The target is an HTH marR-type domain-containing protein, or possibly one domain of it.

Target sequence: MVSALLTASRLLVAVSARSLAAVEESLTLPQFRMLVVLDGRGPLSLSGLAAELEVQPSTAMRMIDRLVTAGMVARGVSAEDRRTSVISLTKDGRRIVREATDRRRQEIARIVEAMPPGQRRHLIDALQAFTEAGGEPAVPNGVHAHANW

Starting binder sequence: DDLYLLVIRHEAEVYEEHVIPMIDRQVNKSDDPFVKELGDEKKEQIREALRRFREAVDRDSPRAKELLQEFIAEVDDIFFDFVDRVKERARNQ

Predicted starting complex, target first:
């Protein structure tokens, strides 16, 4: 059971890495995950980003610096409180997220289509049960758990 | 517990396996011996980082998740030093 899941995890990371590399070769998956969070959550403070990514604020700051230099995010101020600094996606950052996500979805679809049709339904049920079991603890899942990235 | 640590160790291994090809792709685009040598150097630094991570988790398993994040950050720093120096080399040609 565990060995099979770790093999599946390796495949999903490889799919994710290839999908990102096809769109942008100079970003790592952790940096890309920051873009995905911003795409889904909208602008966030440094501390909010660090919490979402489950990394220390210093790590998030270095990631932000690289992404600003790469033109993927921008620093600004909150519309609600102009003394609060926030990080937001640029147009290029959003394009990278959308294109890489589309490529990954396509590759996952090809893998599923190669499976016997009867086993596809069993996979969906099993993954749903696994995700529900793993989703209850808030802390351990942030780094490992999501097929979304 | 032992399953949790197995997963943490697995993530570090998978991350190394992902980053090494990123360096190789940059090296394979270039004819410059400097880029090839730098790539070899950075790959070895990443492999050594994984070895140090494993030893650290063995010595201090309660910090395993924190150690994983430090490892990922270190590998990213190595990769971006590679990217920056390749860009600098290209500008000076």
């Amino acid at each position: 059971m565990v060995s099979a899941l770790l093999t599946a995890s390796r495949l999903l990371v490889a799919v994710s890495a290839r999908s990102l590399a096809a769109v942008e070769e100079s970003l790592t998956l952790p940096q890309f995950r920051m873009l995905v969070v911003l795409d889904g959550r909208g602008p966030l403070s440094l501390s909010g980003l660090a919490a979402e990514l489950e990394v220390q604020p210093s790590t998030a700051m270095r990631m932000i610096d690289r992404l600003v230099t790469a033109g993927m995010v921008a620093r600004g101020v909150s519309a609600e409180d102009r003394r609060t600094s926030v990080i937001s996606l640029t147009k290029d950052g959003r394009r990278i997220v959308r294109e890489a996500t589309d490529r990954r979805r396509q590759e996952i679809a090809r893998i599923v289509e190669a499976m016997p049709p009867g086993q596809r339904r069993h996979l969906i049920d099993a993954l749903q049960a696994f995700t529900e079991a793993g989703g209850e603890p808030a802390v351990p899942n942030g780094v490992h758990a999501h097929a979304n990235w | 517990d032992d399953l949790y640590l197995l997963v943490i160790r697995h993530e570090a291994e998978v991350y190394e396996e992902h980053v090494i090809p990123m360096i190789d792709r940059q090296v394979n685009k270039s004819d410059d011996p400097f880029v090839k040598e730098l790539g070899d150097e950075k790959k070895e630094q990443i492999r050594e980082a994984l070895r140090r991570f494993r030893e650290a988790v063995d010595r201090d398993s309660p910090r395993a998740k924190e150690l994983l994040q430090e490892f990922i950050a270190e590998v990213d720093d190595i990769f971006f030093d590679f990217v920056d120096r390749v860009k600098e080399r290209a500008r000076n040609q």

Every structure and binding outcome here is a prediction from a modeled interface, not a measurement.

## Candidate 1: position 10

We change the binder's histidine 10 to isoleucine. The histidine, in helix 1, rests against target Leu6 and hydrogen-bonds to its backbone. Relative to the parent (the best design so far), the predicted interaction is weaker, so the change is dropped. The model cannot place this binder reliably. Isoleucine's side chain cannot hydrogen-bond, which may be the cause.

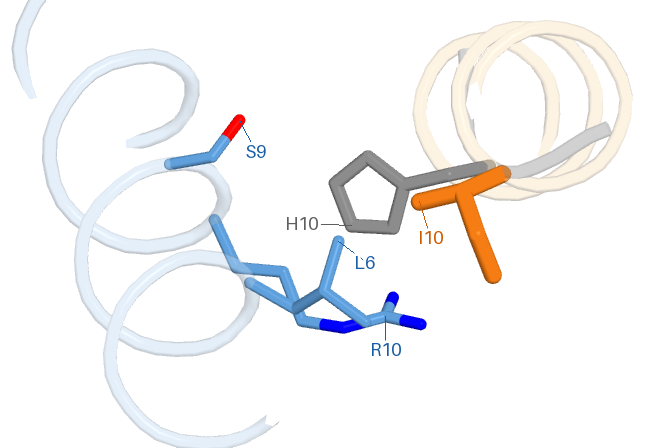
Histidine 10 to isoleucine near target Leu6, Ser9 and Arg10, with the old side chain gray, the new one orange and target residues blue. Each close-up shows one of several predicted models, with close polar atoms joined by dashes; the text counts only contacts that most of the models share.

## Candidate 2: positions 11 and 17

In helix 1, we change glutamate 11 to arginine and glutamate 17 to arginine. Glu11 grazes target His144, while Glu17 forms a salt bridge with target Arg10. The pair likely leaves complex formation unaffected, and the parent stays. Arg11 just brushes target Trp149, which binder Tyr15 now meets too. Arg17 lies against target Arg10 despite their like charges, so the salt bridge seems dispensable.

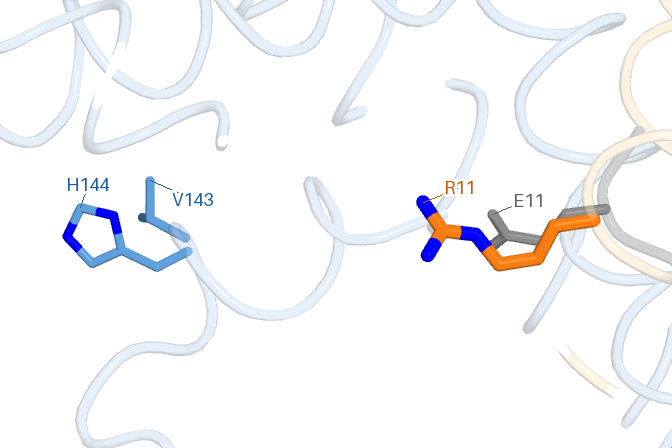
Glutamate 11 to arginine, with target Val143 and His144.

## Candidate 3: positions 17 and 77

Consider glutamate 17 to aspartate with aspartate 77 to glycine. The old residues pair with target Arg10 and, from helix 3, target Arg62, respectively. The changes tend to leave predicted binding alone, and neither is kept. Asp17 still reaches Arg10, but Gly77 has no lasting contact, and binder Met22 and Ile72 lose theirs. The Arg62 bridge apparently contributes little, as is common for exposed charge pairs.

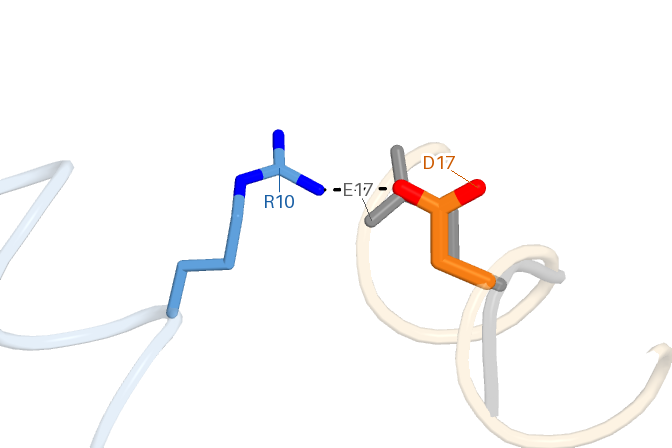
Glutamate 17 to aspartate, with target Arg10.

## Candidate 4: positions 18 and 26

We change histidine 18 to tyrosine and glutamine 26 to phenylalanine, both in helix 1. His18 sits against target Ala17 and Leu29, and Gln26 only skims target Glu25. This binder is predicted to bind far more tightly and becomes the parent. Tyr18 keeps both contacts and adds a hydrogen bond to the Leu29 backbone, while Phe26 lies against Glu25. The larger rings plausibly cover more target surface, though the credit cannot be divided here.

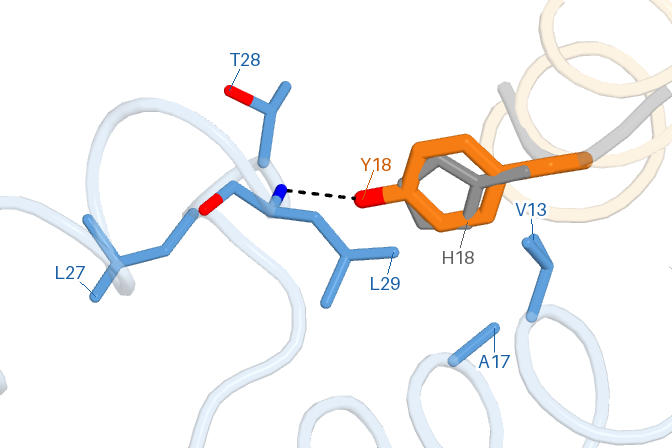
Histidine 18 to tyrosine, with target Val13, Ala17, Leu27, Thr28 and Leu29.

## Candidate 5: positions 18 and 79

Next come tyrosine 18 to leucine and phenylalanine 79 to tyrosine. Tyr18 holds target Ala17 and Leu29, and Phe79, in helix 3, covers target Ser26 and Thr28. The complex is expected to form less readily, so the parent stands. Leu18 touches target Val13 and Ala17 but loses Leu29. Tyr79 trades Ser26 for a hydrogen bond to the target's Glu25 backbone, and binder Phe26 slips off Glu25. Losing Leu29 is a plausible cause, but either change could contribute.

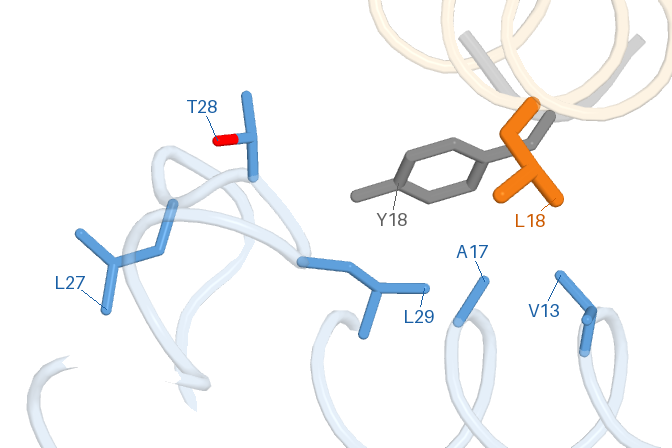
Tyrosine 18 to leucine, with target Val13, Ala17, Thr28 and Leu29.

## Candidate 6: positions 10 and 79

We change histidine 10 to tryptophan and phenylalanine 79 to serine. His10 hydrogen-bonds to target Ser9 and the Leu6 backbone, and Phe79 rests on target Ser26 and Thr28. For this variant, the modeled interface binds far worse, and we discard it. No dependable placement emerges. Tryptophan may be too bulky for the histidine's site, and serine too small to replace a ring.

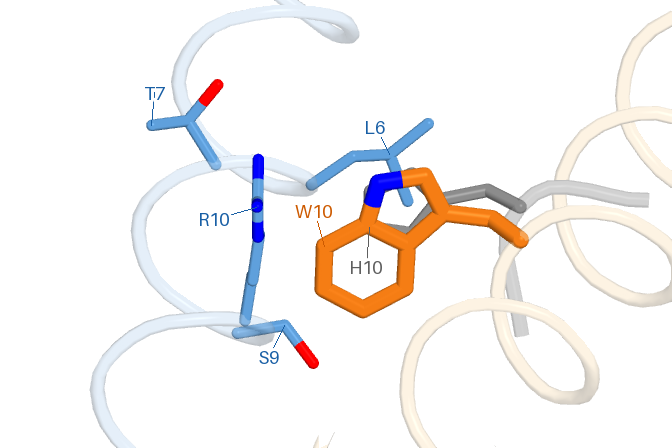
Histidine 10 to tryptophan, with target Leu6, Thr7, Ser9 and Arg10.

## Candidate 7: position 11

We change glutamate 11 to aspartate, at a position with no persistent target contact in this parent. The predicted interaction is neither stronger nor weaker, and Glu11 stays. Asp11 finds no partner either, so shortening the side chain presumably goes unnoticed.

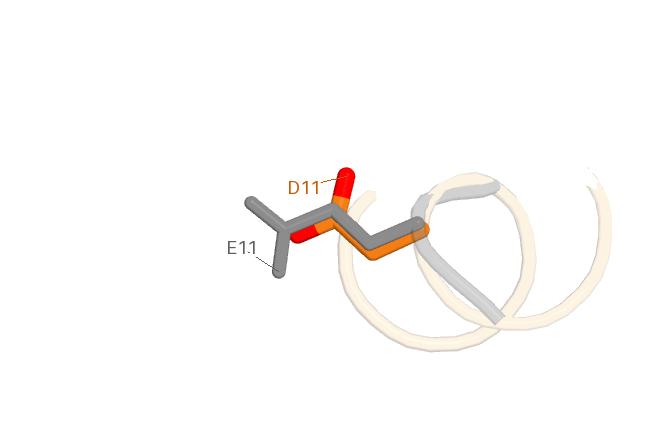
Glutamate 11 to aspartate, with no target residue near enough to draw.

## Candidate 8: position 15

We change tyrosine 15 to threonine, replacing a helix 1 ring that leans on target Pro30. This likely favors complex formation, and the candidate becomes the parent. Thr15 has no stable contact, but binder Tyr18 now reaches target Val13, while binder Phe80 leaves target Thr28. The smaller residue may let Tyr18 settle more fully against the target.

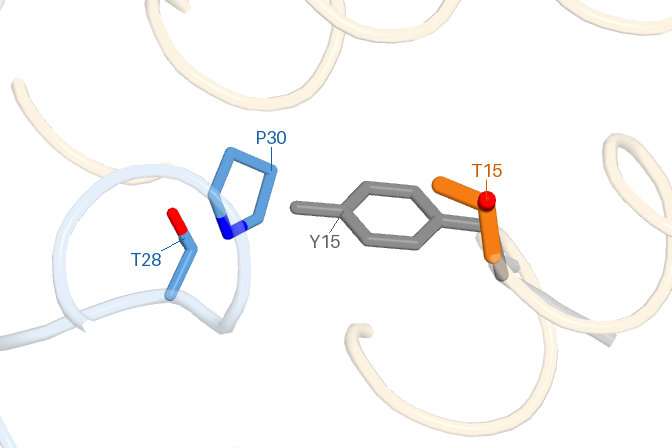
Tyrosine 15 to threonine, with target Thr28 and Pro30.

## Candidate 9: position 26

Consider phenylalanine 26 to asparagine, where the ring lies against target Glu25. The change greatly worsens predicted binding and is not kept. Asn26 scarcely reaches Glu25. Binder His10 gains contact with target Ser9 but loses its bond to the target's Leu6 backbone, and binder Lys87 loses its bond to target Ser26. Since glutamine also fell short of Glu25, a broad nonpolar face seems to suit this spot better than an amide.

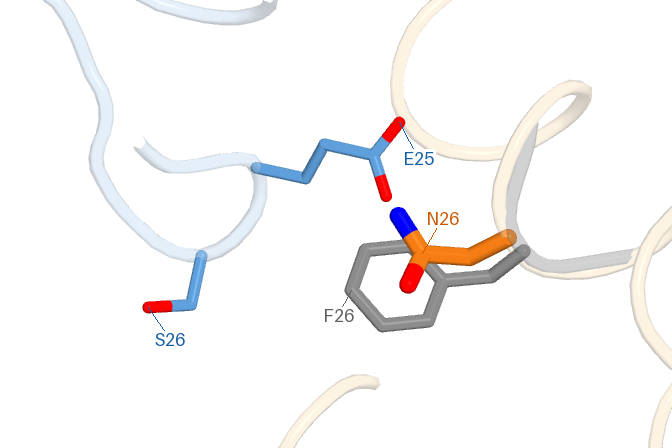
Phenylalanine 26 to asparagine, with target Glu25 and Ser26.

## Candidate 10: position 18

We change tyrosine 18 to leucine on its own. The tyrosine spans target Val13, Ala17 and Leu29 and bonds to the Leu29 backbone. This binder is expected to bind far less tightly, so Tyr18 remains. Leucine keeps Val13 and Ala17 but again misses Leu29, and the same His10 and Lys87 bonds vanish as in candidate 9. Nonpolar bulk alone seems insufficient: histidine reached Leu29, but only tyrosine also bonds to it.

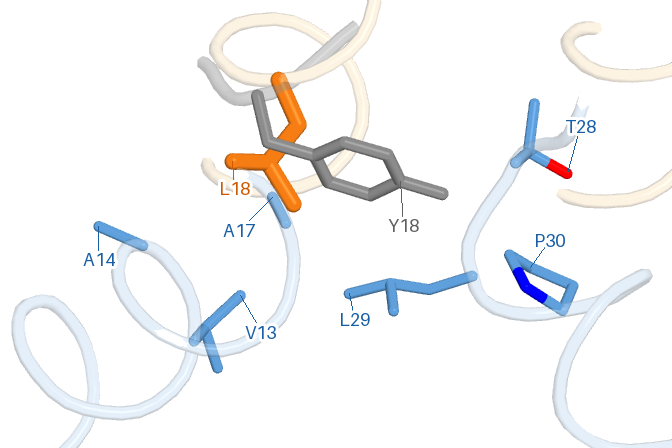
Tyrosine 18 to leucine, with target Val13, Ala17, Thr28, Leu29 and Pro30.

## Candidate 11: positions 14 and 80

We change valine 14 to leucine and phenylalanine 80 to tyrosine. Val14, in helix 1, meets target Arg10 and Val13, while Phe80, in helix 3, lies against target Arg66. The complex is predicted to form more readily, and both changes enter the parent. The new residues keep the same partners. Binder Tyr18 adds target Thr28, while binder His10 and Lys87 each lose a contact. Slightly larger side chains may fit more snugly, but the contacts do not settle which change helps.

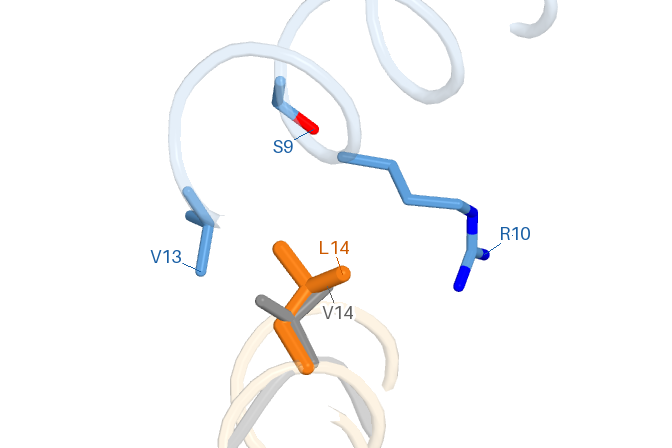
Valine 14 to leucine, with target Ser9, Arg10 and Val13.

## Candidate 12: positions 11 and 15

We change glutamate 11 to aspartate and threonine 15 to tyrosine. Neither old residue consistently touches the target. The modeled interface binds worse, and the parent is retained. Asp11 engages the target's tail at Ala147, Asn148 and Trp149, Tyr15 meets target Pro30 and Trp149, and binder Tyr80 gains target Gln31. However, binder Leu6 and His10 lose interactions with target Leu6, and Tyr18 leaves target Val13. The added contacts apparently fail to compensate for a disturbed helix 1.

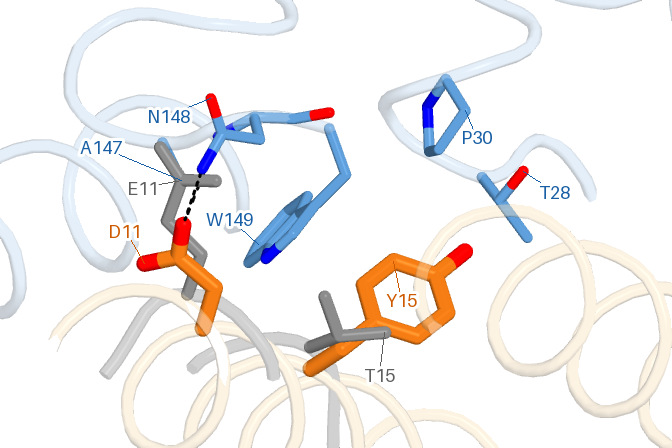
Glutamate 11 to aspartate and threonine 15 to tyrosine, with target Pro30, Ala147, Asn148 and Trp149.

## Candidate 13: positions 15 and 67

Here threonine 15 to tyrosine accompanies leucine 67 to alanine in helix 3. Both old residues lack a regular target partner. The predicted interaction is far weaker, and neither change survives. Ala67 stays out of contact, and Tyr15 returns to target Pro30. Despite new contacts elsewhere, binder Tyr18 loses target Val13 and Thr28, and binder Asp76 loses Pro30. Crowding by Tyr15 is a reasonable suspicion, though this pair cannot establish it.

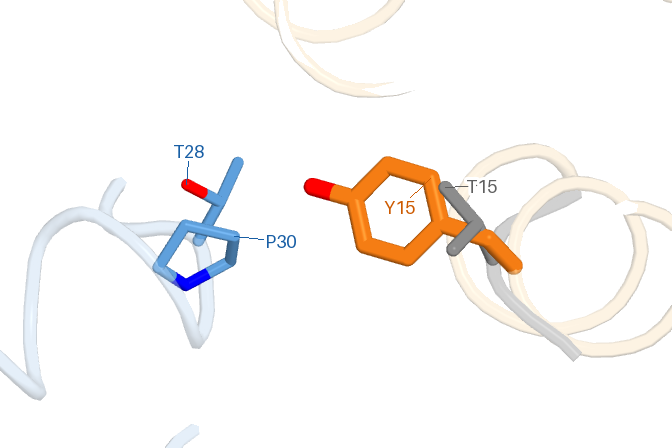
Threonine 15 to tyrosine, with target Thr28 and Pro30.

## Candidate 14: position 15

Now threonine 15 to tyrosine is made alone, again replacing a residue with no steady partner. It likely disfavors complex formation strongly, so Thr15 stays. Tyr15 takes target Pro30, and binder Met22 and Tyr80 gain target Thr28. Meanwhile binder Tyr18 loses target Val13, Asp76 loses Pro30, and Asp77 loses its salt bridge to target Arg66. The tyrosine alone is enough to cause a large decline, probably by displacing more useful contacts.

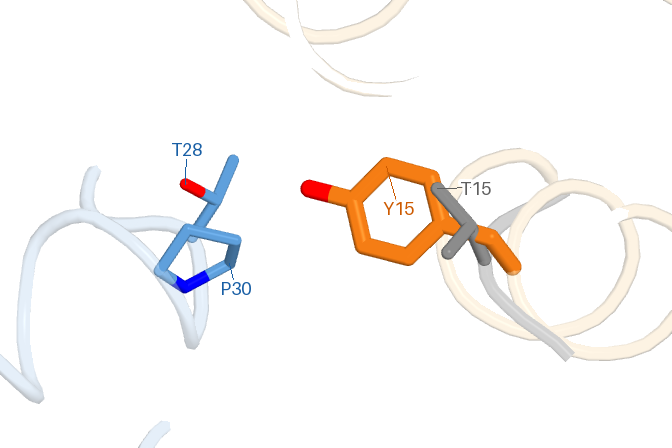
Threonine 15 to tyrosine alone, with target Thr28 and Pro30.

## Candidate 15: positions 21 and 80

Consider proline 21 to aspartate with tyrosine 80 to phenylalanine. Pro21, in helix 1, has no lasting target contact, and Tyr80 lies against target Arg66. Together they tend to worsen predicted binding and are dropped. Asp21 finds no partner, Phe80 keeps Arg66 and adds target Gln31, and binder Asp76 loses target Pro30. The missing hydroxyl may matter, or removing proline may reshape helix 1.

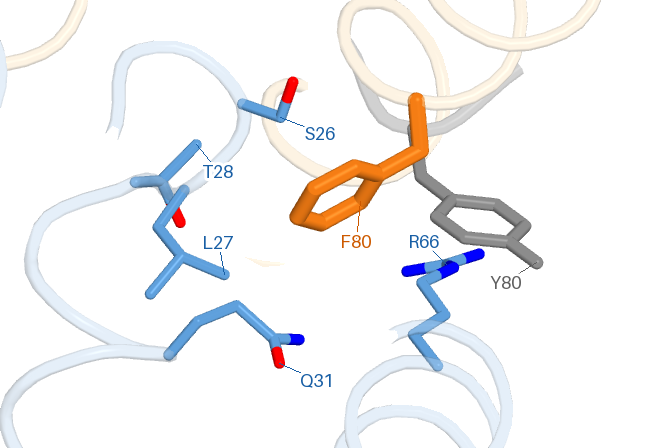
Tyrosine 80 to phenylalanine, with target Thr28, Gln31 and Arg66.

## Candidate 16: positions 48 and 67

We change glutamate 48 to glutamine in helix 2 and leucine 67 to alanine in helix 3. Neither old residue engages the target. This binder is expected to bind about as tightly as the parent, which stays. Both positions remain out of contact, which probably explains the indifference, although binder Lys87 regains its bond to target Ser26.

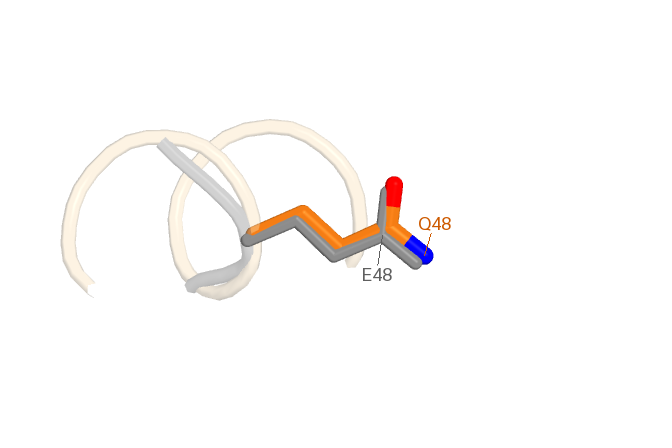
Glutamate 48 to glutamine, with no target residue near enough to draw.

## What the target wants

The best design is candidate 11, carrying Leu14, Thr15, Tyr18, Phe26 and Tyr80. Its interface is modeled with confidence, and its predicted binding is far better than the starting design's.

Final binder sequence: DDLYLLVIRHEAELTEEYVIPMIDRFVNKSDDPFVKELGDEKKEQIREALRRFREAVDRDSPRAKELLQEFIAEVDDIFYDFVDRVKERARNQ

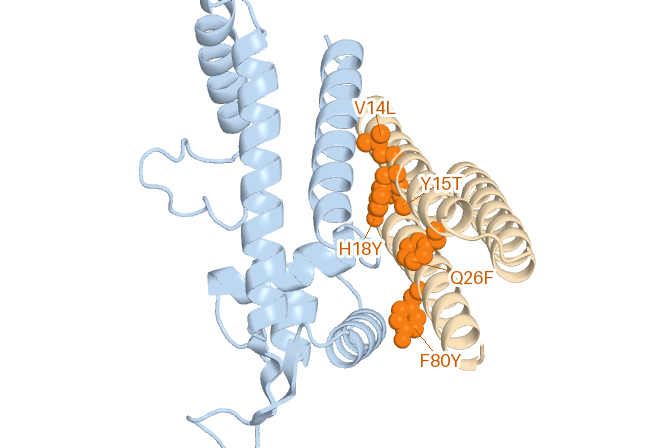
The final complex, with the target pale blue, the binder pale orange and side chains that differ from the start as orange spheres.

The predictions favor an interface built from helices 1 and 3. The clearest preferences are tyrosine at binder position 18, spanning target Val13, Ala17, Thr28 and Leu29 and bonding to the Leu29 backbone, and phenylalanine at 26 against target Glu25. Position 15 does better with a small threonine, and histidine is worth keeping at 10 for its bonds to target Leu6 and Ser9.

Leu14 against target Arg10 and Val13, and Tyr80 against target Arg66, are favored as a pair. Binder Phe79 covers target Ser26 and Thr28, though it is never changed alone. The salt bridges from binder positions 17 and 77 appear negotiable.

The models argue against leucine at 18, asparagine at 26, isoleucine at 10 and tyrosine at 15, whose extra contact seems to come at the expense of better ones.